Designing a minibinder against a bacterial LysR family regulator

The chemical problem at this site is to cover hydrophobic side chains while satisfying the backbone hydrogen bonds and charged groups around them. The target is a LysR family transcriptional regulator from Pseudomonadota, possibly a single domain, and the 65-residue binder meets it with a helix and two strands. All structures and binding changes here are computed from a prediction of each mutant's interface, not measured.

Target sequence: MFHQLIPLVKAFKQAYPDIELELTSNEGFVDLLEKKTDLAIRIGQLSDSTLHARPLGSSLLYIVASPNYLTKRGVPEKVADLTQHETIGFSGPKVLNHWPLKGFQALQPVLTSSNGETVRQLALAGNGIACLSGFMVKKDIEEGRLIPLFERDKLTNTGREQVNAVYYKSSNVAKRISAFIDFIQPQLTL

Starting binder: MTFEELAARILFDYARYVRREERREGRRPRYRFPLELYWDPENGQPIALFEFTLRDDEDDDRRRR

This is the structural model for those sequences.
């Protein structure tokens, strides 16, 4: 899970050897109130009035399949064509299985997982069509391992695309965090 | 950009930001940057949690008066 991050952390340690890094990777629900978090990066809106949420940009959803799958099963041209295809879904929250397409009908996935990386690997291996965040698949798309589908028809503002910087209004460092976000926000492109 | 690359970008940018402020003040405090990466099962999305902790008490001397 951290394999993509480790090379970037090495460059950080070389540039800033006097800054101590501590890295943790977890799965599961996180309660921001229980953590000593100064800043969180997360997707979606928050309803907690004790938090500031500063938009950093958007990461779109992509409906994708491998070239090998598409060679074998054909390219769907209309949303209705999805009934003739194998779909890979999530066993978790229902919102993950609602694809950003007008007229999308619920499908019976041939495979499900609770893990987005597993869904990505299943799609890469040619098991079907999946809907995943650009954070998961953008590099695969750029390198041709996954082909984006329905790009003209997909919806791009469904509440699952907005990336926010989040921090407590009452934090001792809130002013510093706010100033930092002012500094990076114009330079950041997702 | 992957989410891990975004998290790294935040680490780099914050380090640069605080070091710029410190050069103007002529001090170099030590920092600890805990970074936690989570997979949020409710939304099926990653979360990055940053702590930007100062380890030196010497910065407090500048805030008196």
């Amino acid at each position: 899970m951290f394999h993509q991050l480790i090379p970037l952390v090495k460059a950080f340690k070389q540039a800033y050897p006097d800054i101590e890094l501590e890295l943790t990777s977890n799965e599961g629900f996180v309660d921001l109130l229980e953590k000593k978090t100064d800043l969180a990066i997360r997707i979606g809106q928050l309803s907690d009035s004790t938090l500031h949420a500063r938009p950093l940009g958007s990461s779109l959803l992509y409906i994708v399949a491998s070239p090998n799958y598409l060679t074998k099963r054909g390219v769907p041209e209309k949303v209705a064509d999805l009934t003739q295809h194998e779909t890979i879904g999530f066993s978790g929250p229902k919102v993950l299985n609602h694809w950003p397409l007008k007229g999308f009908q619920a499908l019976q996935p041939v495979l499900t997982s609770s893990n987005g990386e597993t869904v990505r690997q299943l799609a890469l291996a040619g098991n079907g069509i999946a809907c995943l965040s650009g954070f998961m698949v953008k590099k695969d798309i750029e390198e041709g391992r996954l082909i984006p589908l329905f790009e003209r028809d997909k919806l791009t503002n469904t509440g699952r695309e907005q990336v926010n910087a989040v921090y407590y209004k009452s934090s001792n460092v809130a002013k510093r965090i706010s100033a930092f976000i002012d500094f990076i926000q114009p330079q950041l492109t997702l | 950009m992957t989410f891990e690359e975004l998290a790294a970008r935040i680490l780099f940018d914050y380090a640069r930001y605080v070091r710029r402020e410190e050069r103007r003040e002529g001090r170099r405090p030590r920092y600890r940057f805990p970074l936690e990466l989570y997979w949020d099962p409710e939304n099926g999305q990653p979360i990055a949690l940053f702590e930007f902790t100062l380890r030196d008490d010497e910065d407090d001397d500048r805030r008196r008066r």

Each mutant is compared with the parent sequence, the best design up to that point. Replacements are always in the binder.

1. F to Y at position 3 alters a helix residue that rests against target I41 and F135. Predicted binding is sharply reduced. The tyrosine keeps F135 but loses I41, suggesting that its hydroxyl fits poorly in this nonpolar spot.

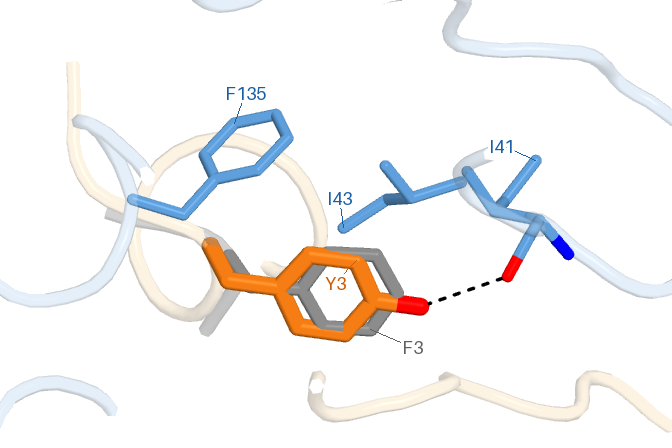
F to Y at position 3 near target I41, I43 and F135, with the old side chain gray, the new one orange and target residues blue. Only one of the repeated predictions is pictured each time, with dashes for its possible hydrogen bonds; the text follows the consensus of the predictions, so the two can differ.

2. Y to N at position 38 comes with I to A at position 47. The first-strand tyrosine touches target N26 and V30 and hydrogen-bonds to K35; the second-strand isoleucine lies against target R42. The modelled interface deteriorates badly. No reliable placement of the binder emerges, and the two effects cannot be separated.

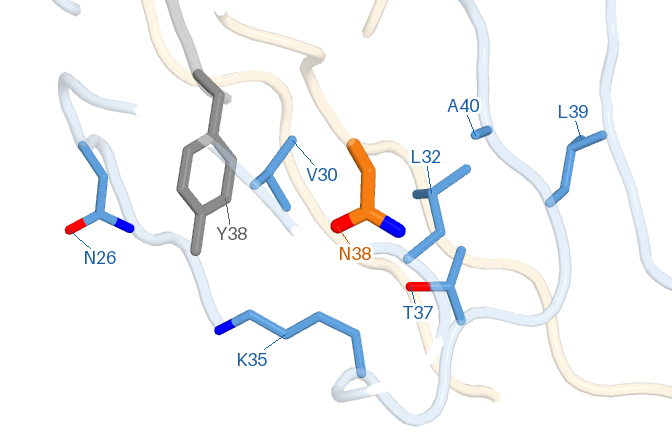
Y to N at position 38, overlaid on the parent's pose, near target N26, V30 and K35.

3. Y to I at position 17 is paired with F to L at position 50. The helix tyrosine covers target A179, F180 and F183, while the second-strand phenylalanine contacts target L39 and I41. The pair is predicted to weaken binding greatly. Isoleucine retains only F180, and leucine keeps the backbone pairing without the side-chain packing. Either loss of hydrophobic cover could contribute.

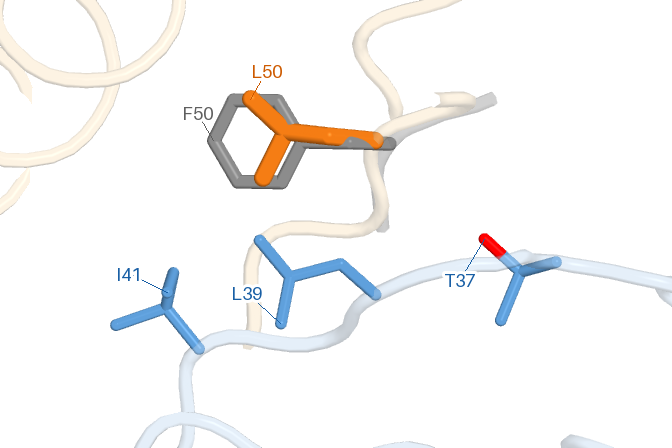
F to L at position 50 near target T37, L39 and I41.

4. Y to G at position 38 removes the side chain that meets target N26, V30 and K35. Predicted binding is improved, and this mutant becomes the parent sequence. Glycine only grazes the target, but binder F3, L6 and E36 gain contacts with target I43, I41 and V30, respectively. Removing bulk or freeing the backbone may let the binder settle better. The tyrosine's contacts are evidently dispensable, so their loss alone hardly explains mutant 2.

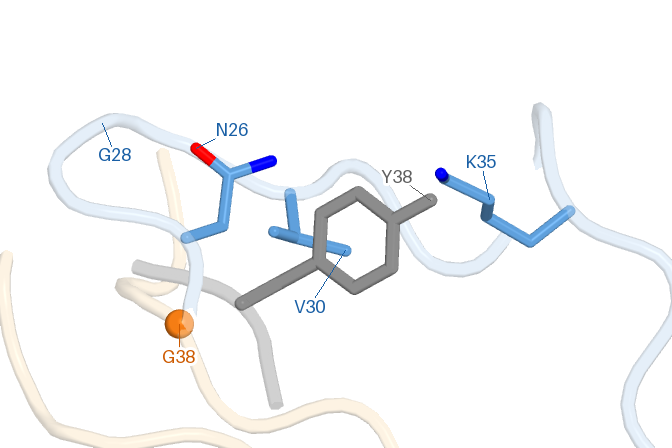
Y to G at position 38 near target N26, G28, V30 and K35.

5. P to R at position 46 changes a second-strand residue touching target M136. Predicted binding is unchanged, and the parent sequence stays. Arginine merely brushes target I41, R42 and I43, so the proline's contact seems to matter little.

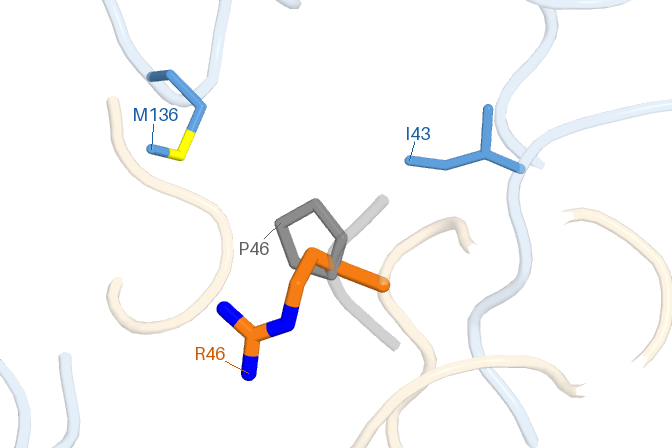
P to R at position 46 near target I43 and M136.

6. F to R at position 3 and I to R at position 47 replace residues contacting target I41, I43 and F135, and target R42, respectively. Predicted binding is much weaker, with no dependable bound arrangement. One new charge would face a hydrophobic patch and the other a like charge; either could be responsible.

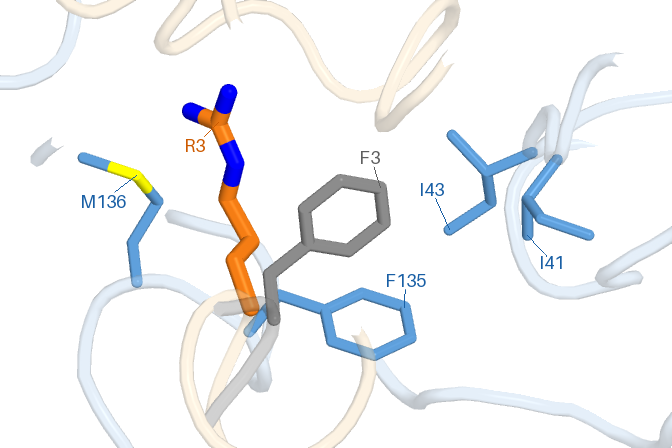
F to R at position 3 near target I41, I43, F135 and M136.

7. W to N at position 39 exchanges a first-strand ring that spreads over target G28, F29, N115, G116, E117 and M136. The modelled interface holds about level, and the replacement is not kept. Asparagine preserves the backbone bonds to target G28 and V30 and hydrogen-bonds to the backbone of E27 and G28, perhaps offsetting the lost packing.

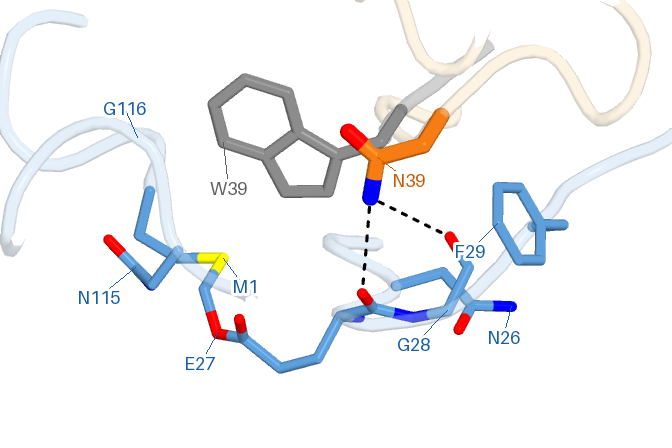
W to N at position 39 near target E27, G28, F29, N115 and G116.

8. L to M at position 37 concerns a first-strand residue that touches target F2 and pairs with the backbone of T24 and N26. Predicted binding stays about the same, as does the parent sequence. Methionine reproduces these contacts, as suits a hydrophobic side chain of similar size.

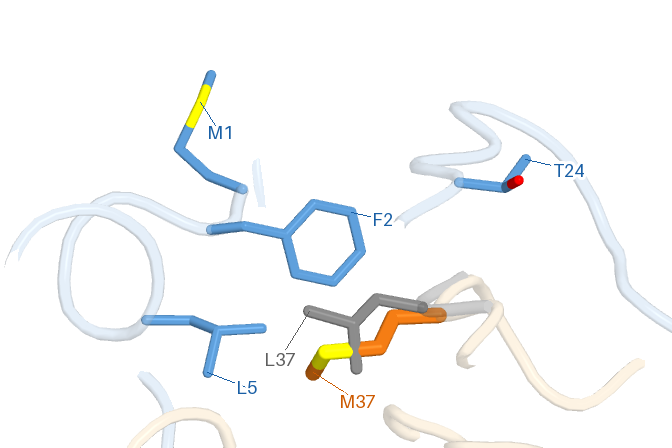
L to M at position 37 near target M1, F2, L5 and T24.

9. E to L at position 42 accompanies A to K at position 48. The loop glutamate forms a salt bridge with target R42, and the second-strand alanine pairs with the backbone of target I41. Together they are predicted to impair binding severely, and the binder's position becomes uncertain. The lost salt bridge and a long, charged side chain at the strand pairing are both plausible causes.

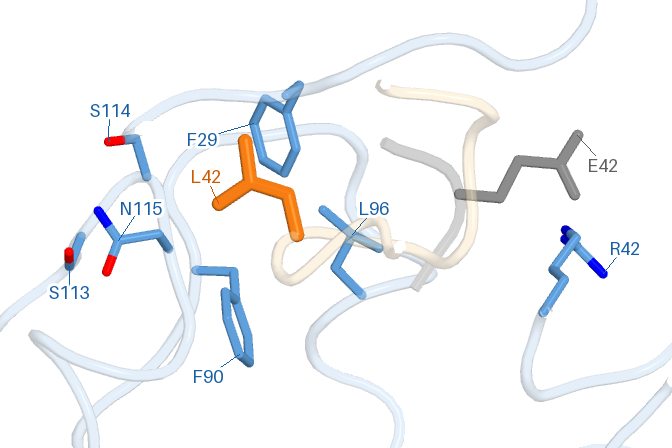
E to L at position 42, overlaid on the parent's pose, near target F29, R42 and N115.

10. A to W at position 15 is combined with L to H at position 35. The helix alanine sits against target F12 and Y16; the first-strand leucine contacts target L23 and pairs with the backbone of E22 and T24. The modelled interface deteriorates markedly. Tryptophan adds target I19, but histidine loses the packing and backbone bonds. Crowding at 15 or polarity at 35 may disturb the strand pairing.

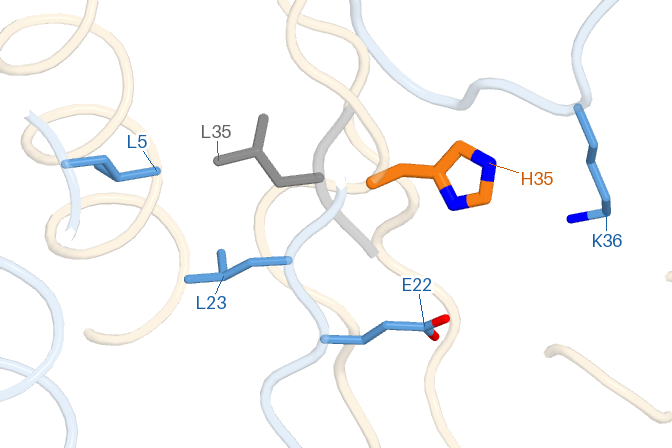
L to H at position 35 near target L5, E22 and L23.

11. F to E at position 3 joins A to L at position 15, at residues touching target I41, I43 and F135, and target F12 and Y16, respectively. Predicted binding is greatly reduced. Glutamate keeps only F135, while leucine reaches target I19. A charge on the nonpolar patch is a likely problem, though extra bulk at 15 may also count.

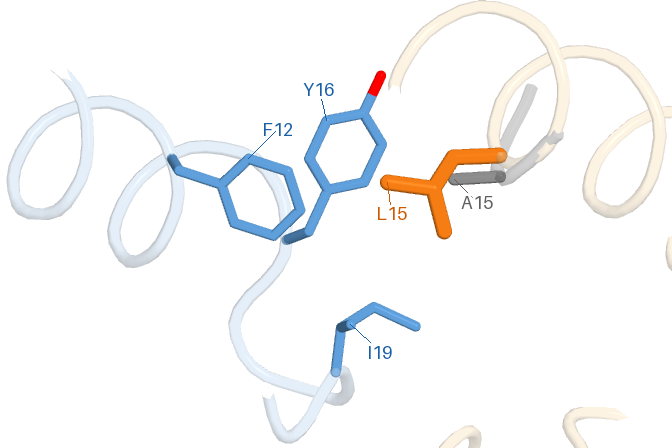
A to L at position 15 near target F12, Y16 and I19.

12. L to E at position 37 returns to the leucine beside target F2, T24 and N26. This is predicted to weaken binding drastically, leaving no trustworthy model of the complex. Since methionine is tolerated, the likely cost is placing a carboxylate in hydrophobic surroundings.

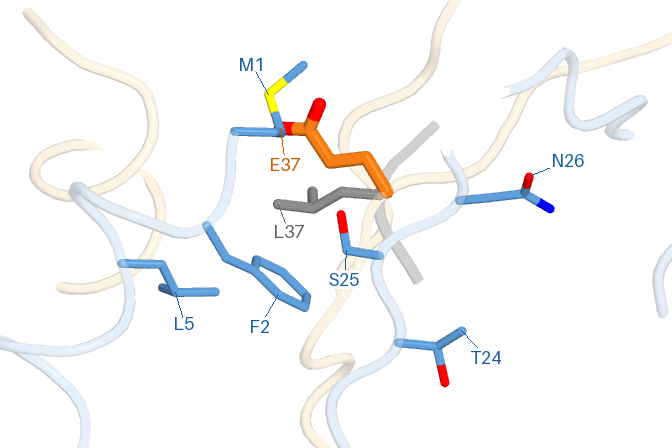
L to E at position 37, overlaid on the parent's pose, near target F2, L5, T24 and N26.

13. Y to H at position 31 and P to K at position 34 both lie in the first strand. The tyrosine touches target I19 and pairs with the backbone of E20; the proline touches target E22. Predicted binding is stronger, and both replacements enter the parent sequence. Histidine keeps the tyrosine's contacts, and lysine adds a salt bridge to E22. That bridge, or removing a proline from a strand, could explain the gain, but neither replacement is tested alone.

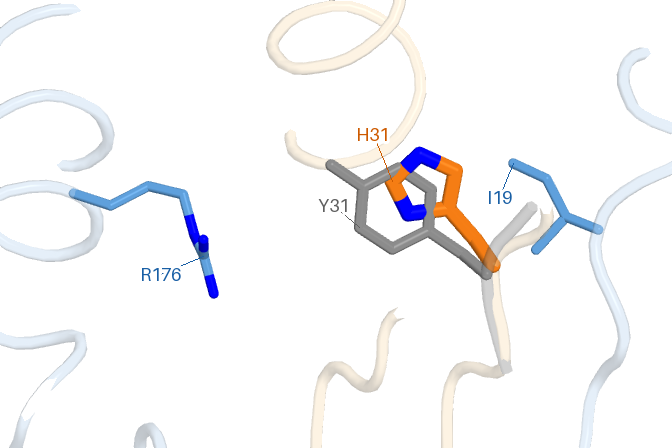
Y to H at position 31 near target I19 and R176.

14. P to F at position 46 revisits the proline, now against target I43 and M136. Predicted binding is essentially unchanged, so proline stays. The ring contacts target F135 and M136 instead, apparently an even trade at a tolerant position.

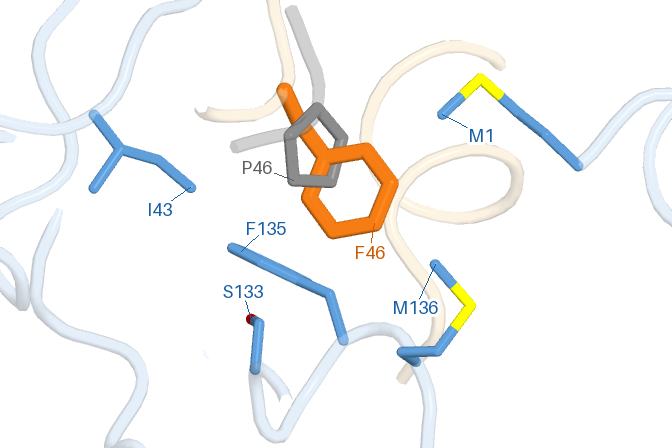
P to F at position 46 near target I43, F135 and M136.

15. Y to S at position 17 shrinks the helix residue covering target A179, F180 and F183. The modelled interface neither improves nor deteriorates appreciably, and tyrosine is retained. Serine scarcely reaches F180, so the ring appears expendable. This casts suspicion on position 50 in mutant 3, without proving it responsible.

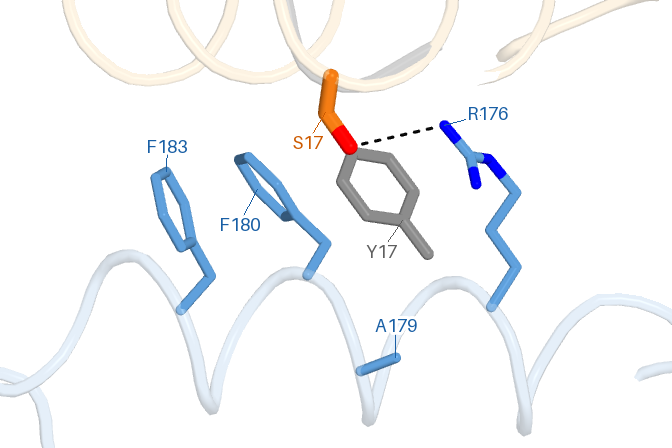
Y to S at position 17 near target A179, F180 and F183.

16. T to Y at position 2 enlarges a residue just before the helix that lightly touches target Q4 and F135. Predicted binding shows no real change, and threonine remains. Tyrosine lies against target Q4 and K139, peripheral contacts that seem to add little.

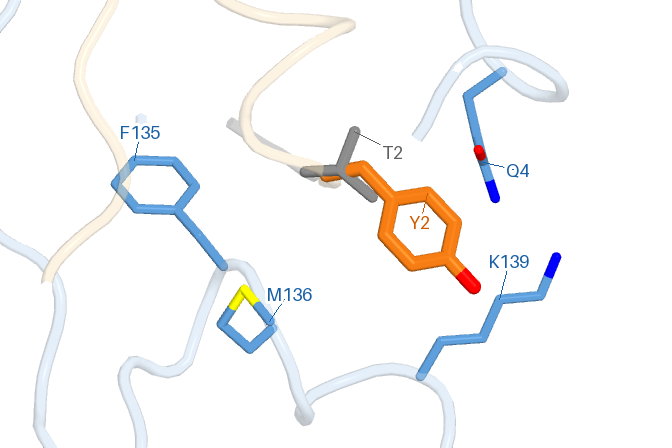
T to Y at position 2 near target Q4, F135 and K139.

The best design is mutant 13, carrying G38, H31 and K34, and its predicted binding is much stronger than that of the starting binder.

Final binder: MTFEELAARILFDYARYVRREERREGRRPRHRFKLELGWDPENGQPIALFEFTLRDDEDDDRRRR

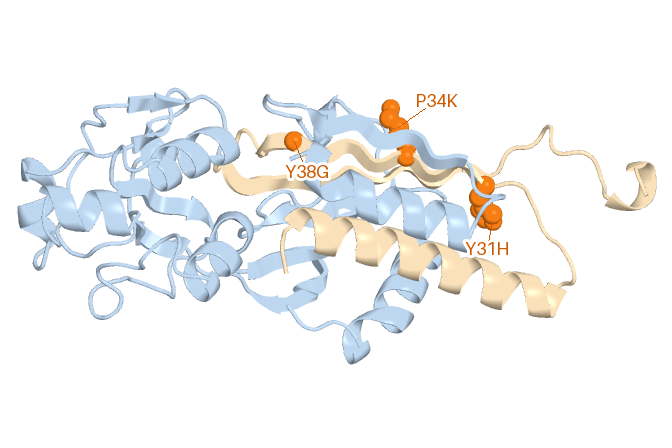
The final complex, with the target pale blue, the binder pale orange and side chains that differ from the start as orange spheres.

The predictions favor a binder that pairs its strands with the target backbone along E20 to V30 and D38 to I41, with hydrophobic side chains alongside. The clearest preferences are phenylalanine at binder position 3, against target I41, I43 and F135, and leucine or methionine at 37. Avoid a hydroxyl or charge at 3 and an acid at 37. Glycine is preferred to tyrosine at 38, and H31 with K34 is favored as a pair, the lysine complementing target E22.

On weaker evidence from paired replacements, the predictions favor keeping binder A15 and A48 small, L35 and I47 hydrophobic, F50 aromatic, and E42 acidic opposite target R42. Binder positions 2, 17, 39 and 46 tolerate the single replacements tried, so a large contact area does not by itself make a side chain essential to the modelled interface.